How does a small protein grip a surface where greasy side chains lie among charged ones, and backbone groups give up water only at a cost? That is the problem posed by this site on a short-chain dehydrogenase/reductase (SDR) from Rhodobacterales. Every structure and outcome here is computed, not measured.

The target: MDGVIFLAGVYWPQSAQEWVAEEVTAMCDVNFTGVARVLGHVVPQMVARDSGHVVLTGSLSGYRGLPGSVGYSASKAGVMHLAECLHADLVGTGVDVQLVSPGFVRTRLTEKNDFAMPMLMEPEDAARAIFEHINGHGFAKSFPRSFAGLFRLANLLPDALYYRLFG

The starting minibinder, 65 residues long: TEVWRDKKKLTLAIRGDEESMSMLKELRKGDKIEEFREGDAVILVIPLKKPEEMEEVLADYYGFQ

The two are predicted to dock like this:
Amino acid sequence: MDGVIFLAGVYWPQSAQEWVAEEVTAMCDVNFTGVARVLGHVVPQMVARDSGHVVLTGSLSGYRGLPGSVGYSASKAGVMHLAECLHADLVGTGVDVQLVSPGFVRTRLTEKNDFAMPMLMEPEDAARAIFEHINGHGFAKSFPRSFAGLFRLANLLPDALYYRLFG
Amino acid sequence: TEVWRDKKKLTLAIRGDEESMSMLKELRKGDKIEEFREGDAVILVIPLKKPEEMEEVLADYYGFQ
Repeated sequence: MDGVIFLAGVYWPQSAQEWVAEEVTAMCDVNFTGVARVLGHVVPQMVARDSGHVVLTGSLSGYRGLPGSVGYSASKAGVMHLAECLHADLVGTGVDVQLVSPGFVRTRLTEKNDFAMPMLMEPEDAARAIFEHINGHGFAKSFPRSFAGLFRLANLLPDALYYRLFG
Repeated sequence: TEVWRDKKKLTLAIRGDEESMSMLKELRKGDKIEEFREGDAVILVIPLKKPEEMEEVLADYYGFQ
């Protein structure tokens, strides 16, 4: 296996006030623990042969906590941090690690949302962004760019200001 | 890294939800796809004829998801 892409798992938007235990647990298990489990079979083989390509999928929501996204954002933050650790360990080896972090993409799962989805991307545009990143040399790409920039800048704010604006 | 960009090794492993992956497998049923179940997720190992097929597979996955 020369390369593997870990794409999105399950998603149920919900706040802490409306916590559904099975959904929160499923998001963590499928989106994060499941990724770690599969990597446990893949990474040792790639390291042993000094060759491989791993692409993990985070989310813009994984940069910092947001309302209405308790299980999902946490699971994606875990994936994003896992990708960073893998990259740190494997940089300079024959094993490439990349991370893609999308915003909203129009899918069956997101079409059920009854809230606004800023900068909603078509599936084809998300696929193109991912494909272009995989063929490049950078570690992490977040998209769409302007929306991703907002999240990255927001992550620099002091807690009091952040949660006043986003909380 | 360069193997993917050099078009010499064209095998794509994708992990996704069971429903989306079932639809993706059906769309590509003419290919010799290996399938592995991992809890509530499915892994498909898809041979690609060209690197450009990767973009198509990703677009199909997101369209089914």

What happens with Y to L at position 62 and Q to I at position 65? The candidate ranks better, and both are kept. On the binder's second helix, L62 trades target I130 for A126 and A127, while the terminal I65 meets target L7. Aliphatic side chains plausibly suit these nonpolar patches, but the pose also shifts, and neither replacement earns separate credit.

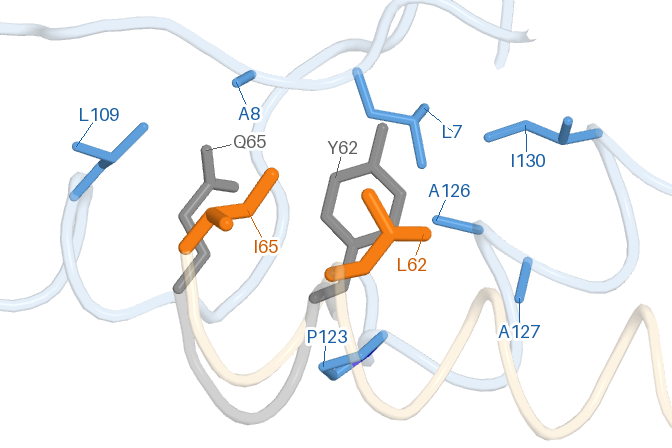
Y62 to L and Q65 to I near target L7 and A126, with old side chains gray, new ones orange and target residues blue. Throughout, dashed lines are the polar contacts of just the one model drawn; the description keeps to bonds found in a majority of the models.

Does V to Y at position 3, in the binder's first strand, matter? The ranking hardly moves, so valine stays. It touches target N135, G136 and H137, whereas tyrosine finds no lasting partner, suggesting that these contacts contribute little.

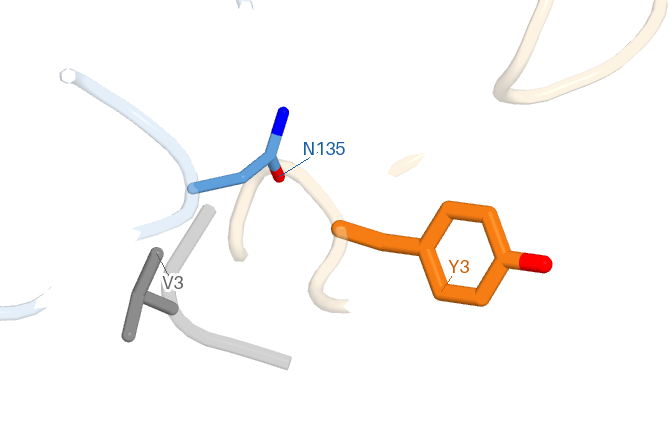
V3 to Y near target N135, with the old binder overlaid on the new pose.

What about R to W at position 5, on the same strand? Predicted affinity rises, and W5 is carried forward. Arginine's salt bridge to target D96 disappears as the binder repositions. Tryptophan lies against target G3, V4, I5, H53 and I134, and its backbone pairs with target D2 and G3. The broad ring probably anchors this strand pairing.

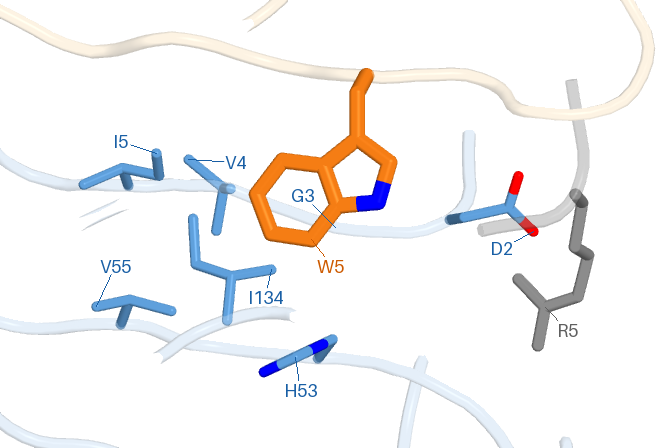
R5 to W near target I5, H53 and I134, with the binders overlaid.

How does T to M at position 1 fare? It ranks better and is kept. Both residues touch target A8 and form backbone hydrogen bonds with target L7 and A8, so the contacts leave the gain unexplained.

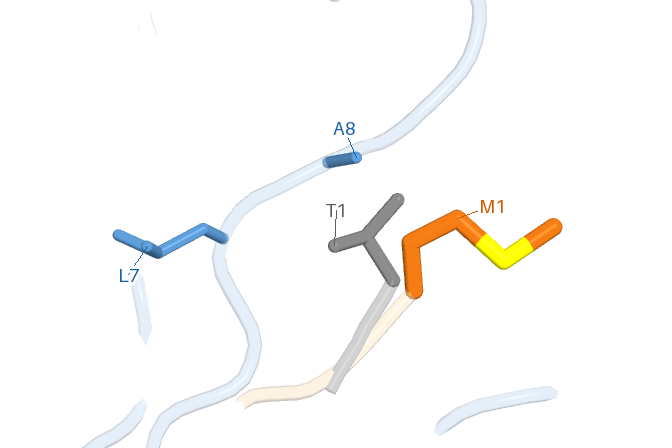
T1 to M beside target L7 and A8.

What follows from M to V at position 54, in the second helix? Predicted affinity falls sharply. Either residue touches target F131, but binder W5 now loses target I134. Valine, shorter and less comfortable in a helix, may disturb the surrounding packing.

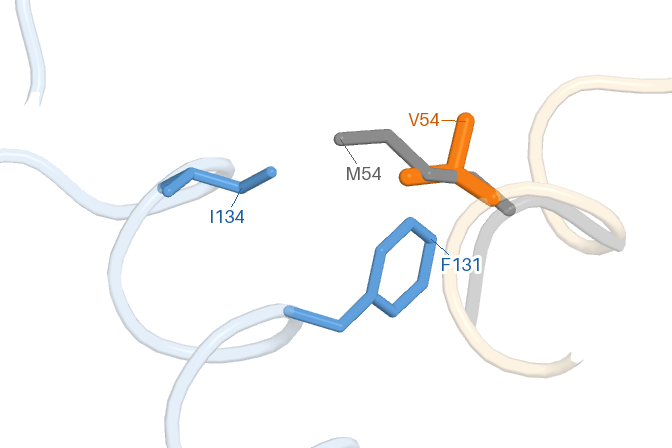
M54 to V beside target F131 and I134.

And E to K at position 19, with L to F at position 58? The pair ranks worse than the best design so far. The binder's first helix loses its salt bridge to target R108, which lysine should repel. On the second helix, F58 presses against target L7, A127 and I130, which leucine only grazes, and reaches I5 and I134. The lost bridge may outweigh this packing, or the ring may crowd the interface.

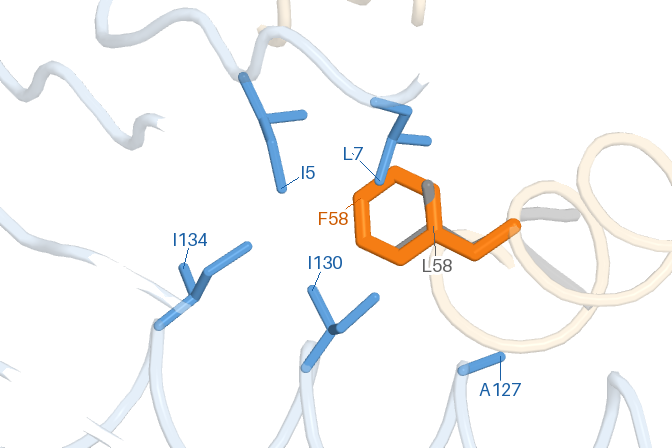
L58 to F among target L7, A127 and I130.

What do Y to R at position 61 and I to E at position 65 do? They are predicted to weaken binding. Tyrosine rests on target L7, which arginine merely brushes, while E65 retains the backbone bond to target L109. Charged groups probably make poor partners for these leucines.

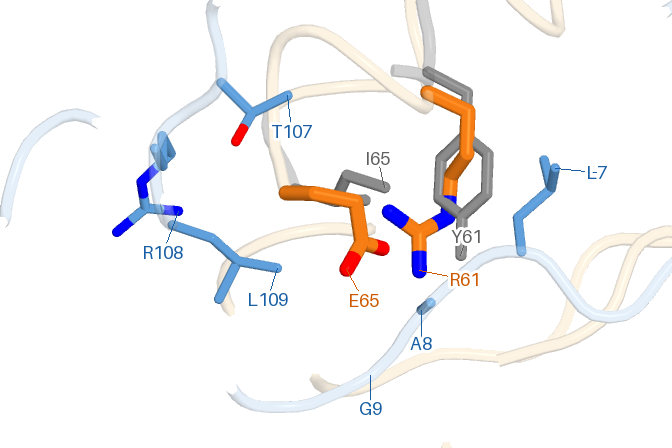
Y61 to R and I65 to E near target L7, A8 and L109.

Where do M to I at position 1 and E to L at position 2 lead? This candidate ranks far worse. L2 exchanges target V4 for V38, and I1 loses the backbone bond to target A8. Extra hydrophobicity apparently fails to compensate for the altered fit, though either replacement could be responsible.

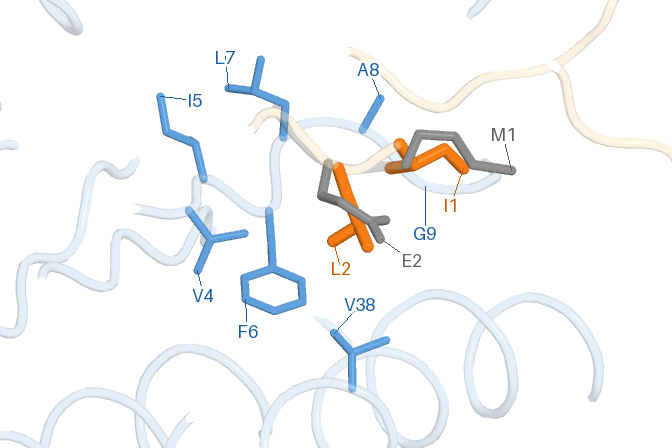
M1 to I and E2 to L near target F6, A8 and V38.

How about M to R at position 1, with F to V at position 64? Predicted affinity rises, and both are adopted. R1 keeps its backbone bonds and leans on target V30 instead of A8. At the end of the second helix, V64 preserves the backbone bond to target R108, so a ring seems unnecessary there.

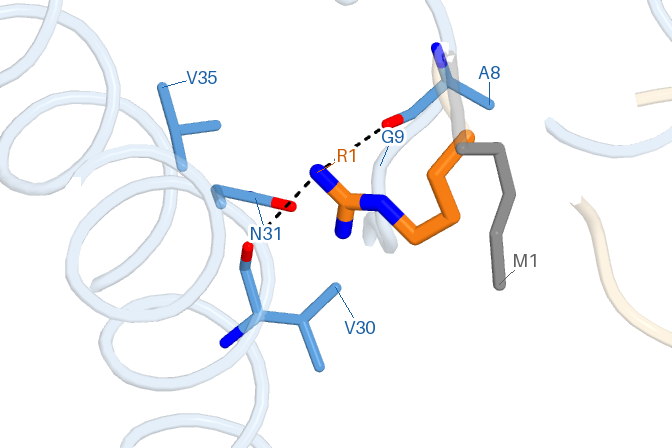
M1 to R near target A8 and V30.

What comes of E to L at position 19 and L to W at position 58? The candidate ranks far worse, and its placement is too uncertain to interpret. Leucine cannot reproduce glutamate's salt bridge to target R108, and tryptophan may be too bulky near target I130, but this is conjecture.

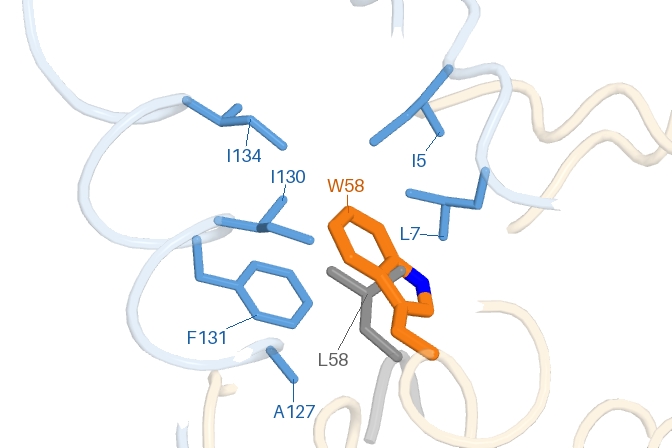
L58 to W with target L7, A127 and I130.

How do R to M at position 1 and W to F at position 4 compare? Predicted affinity falls. Binder M1 loses target V30 and the bond to target A8. F4 still touches target M1 and V4 but misses the helical V38 and V42, perhaps because the smaller ring cannot span both patches.

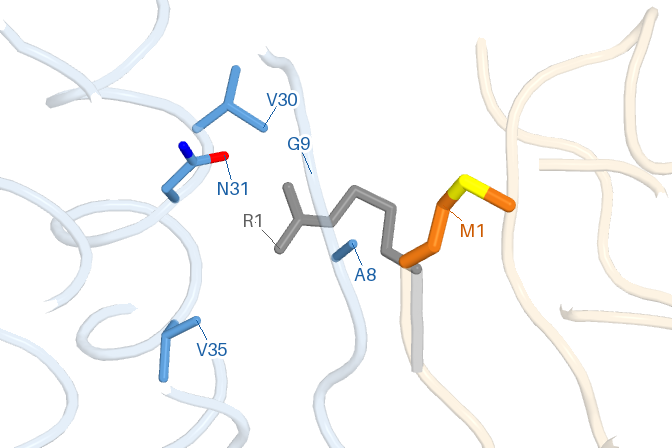
R1 to M near target A8 and V30.

Does L to V at position 62 change anything? It is predicted to weaken binding. Valine keeps target P123 but loses A126 and A127, and binder I65 loses its backbone bond to target L109. Leucine's extra reach seems to seat this end of the helix.

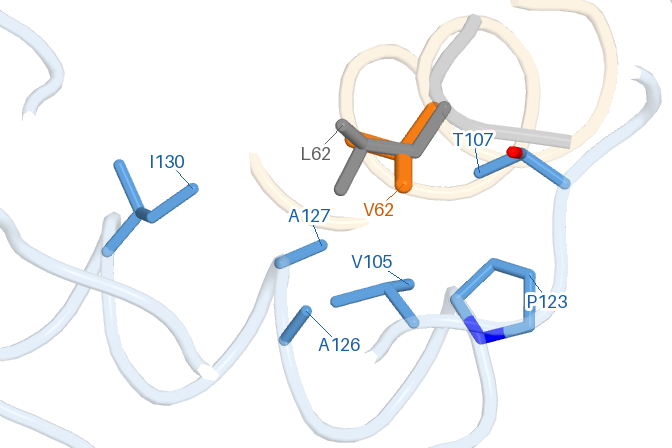
L62 to V near target P123, A126 and A127.

And V to I at position 64? Predicted affinity is essentially unchanged, so valine remains. Both bond to target R108 through the backbone, which may be why an added carbon matters little.

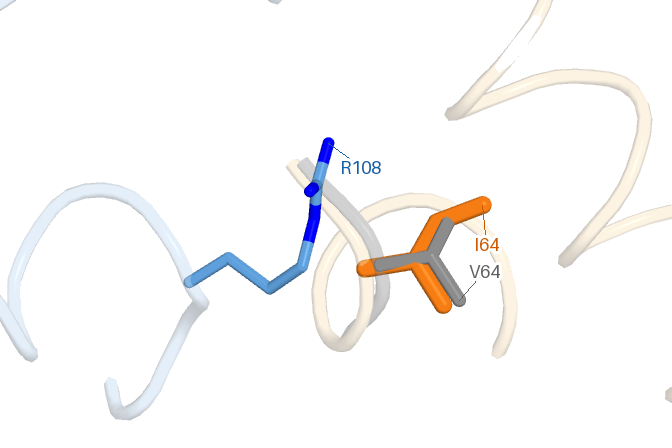
V64 to I beside target R108.

What happens with W to T at position 4 and D to V at position 6? Predicted affinity drops steeply. T4 gives up tryptophan's hydrophobic contacts, and V6 loses aspartate's hydrogen bond to target M1. The binder shifts, unpairing its R1 from target L7 and A8. Any relief from removing a negative charge near target D2 appears outweighed.

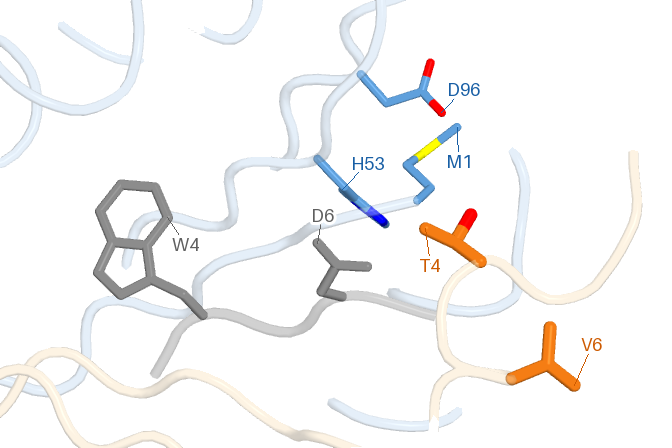
W4 to T and D6 to V near target M1 and H53, with the binders overlaid.

What of W to T at position 5, with M to V at position 54? Together they rank far worse. V54 still meets target F131, but T5 only skims target N135, and its strand pairing is gone in the shifted pose. Losing the ring probably hurts, although V54 is costly even alone.

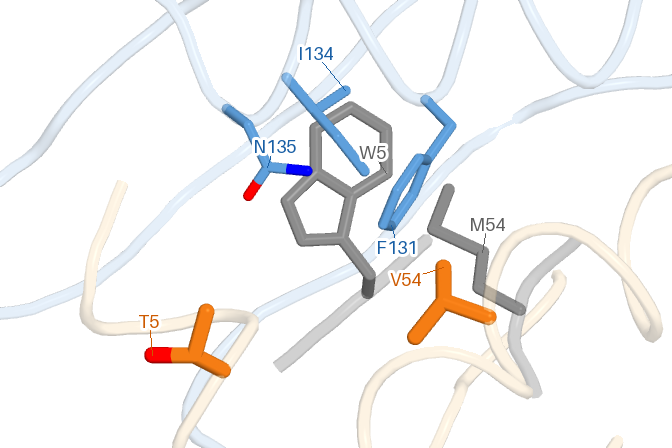
W5 to T and M54 to V near target F131, I134 and N135, with the binders overlaid.

How do V to F at position 3 and E to M at position 52 fare? They are predicted to weaken binding greatly. M52, on the second helix, gains firmer contact with target F131, but F3 meets target H53 and abandons valine's packing and backbone bond with target I5. The ring may not fit the paired strands.

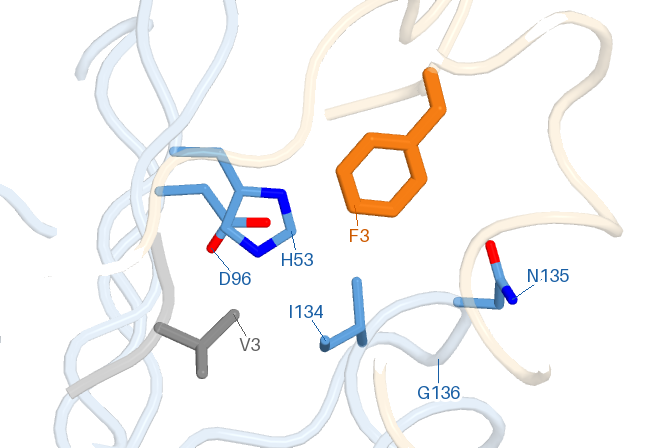
V3 to F near target H53 and I134, with the binders overlaid.

What about R to M at position 1, with G to K at position 63? The candidate ranks better, and both are kept. Binder M1 touches target A8 but lacks arginine's backbone bonds. Where glycine makes only glancing contact, K63 lies against target P123, bonds to the R108 backbone and forms a salt bridge with E124. Lysine is the likelier contributor, though it is never tested alone.

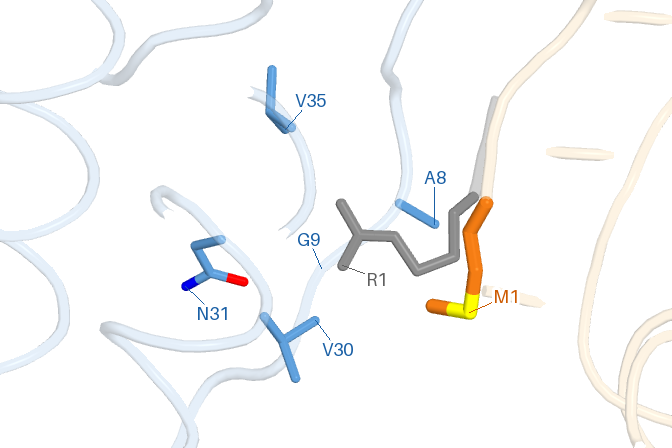
R1 to M near target A8 and V30.

That candidate is the best overall, ranking far better than the start, with a confidently predicted interface. It carries M1, W5, L62, K63, V64 and I65.

Its sequence: MEVWWDKKKLTLAIRGDEESMSMLKELRKGDKIEEFREGDAVILVIPLKKPEEMEEVLADYLKVI

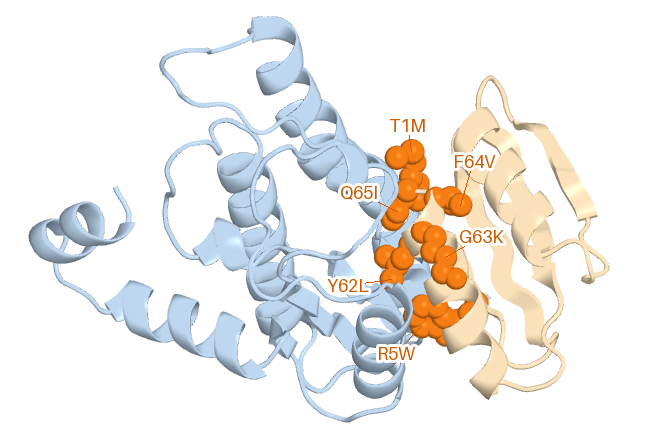
The final complex, with the target pale blue, the binder pale orange and side chains that differ from the start as orange spheres.

So what does this target want? The predictions favor a binder strand paired with the target's first strand, with compact valine at position 3 and large aromatic rings at 4 and 5. On the second helix, they favor methionine at 54 against target F131, tyrosine at 61 against target L7 and leucine at 62 reaching target A126 and A127, with a nonpolar residue following at 65. Complementary charges surround this packing: binder E19, E55 and K63 meet target R108, R128 and E124, respectively.

Position 1 accepts methionine or arginine, depending on context, and 64 accepts valine or isoleucine. The predictions argue against shortening 54 or 62 to valine. With less certainty, since the replacements come in pairs, they also disfavor shrinking either tryptophan, removing the acid at 19, putting charges at 61 and 65, or placing rings at 58 or the paired position 3.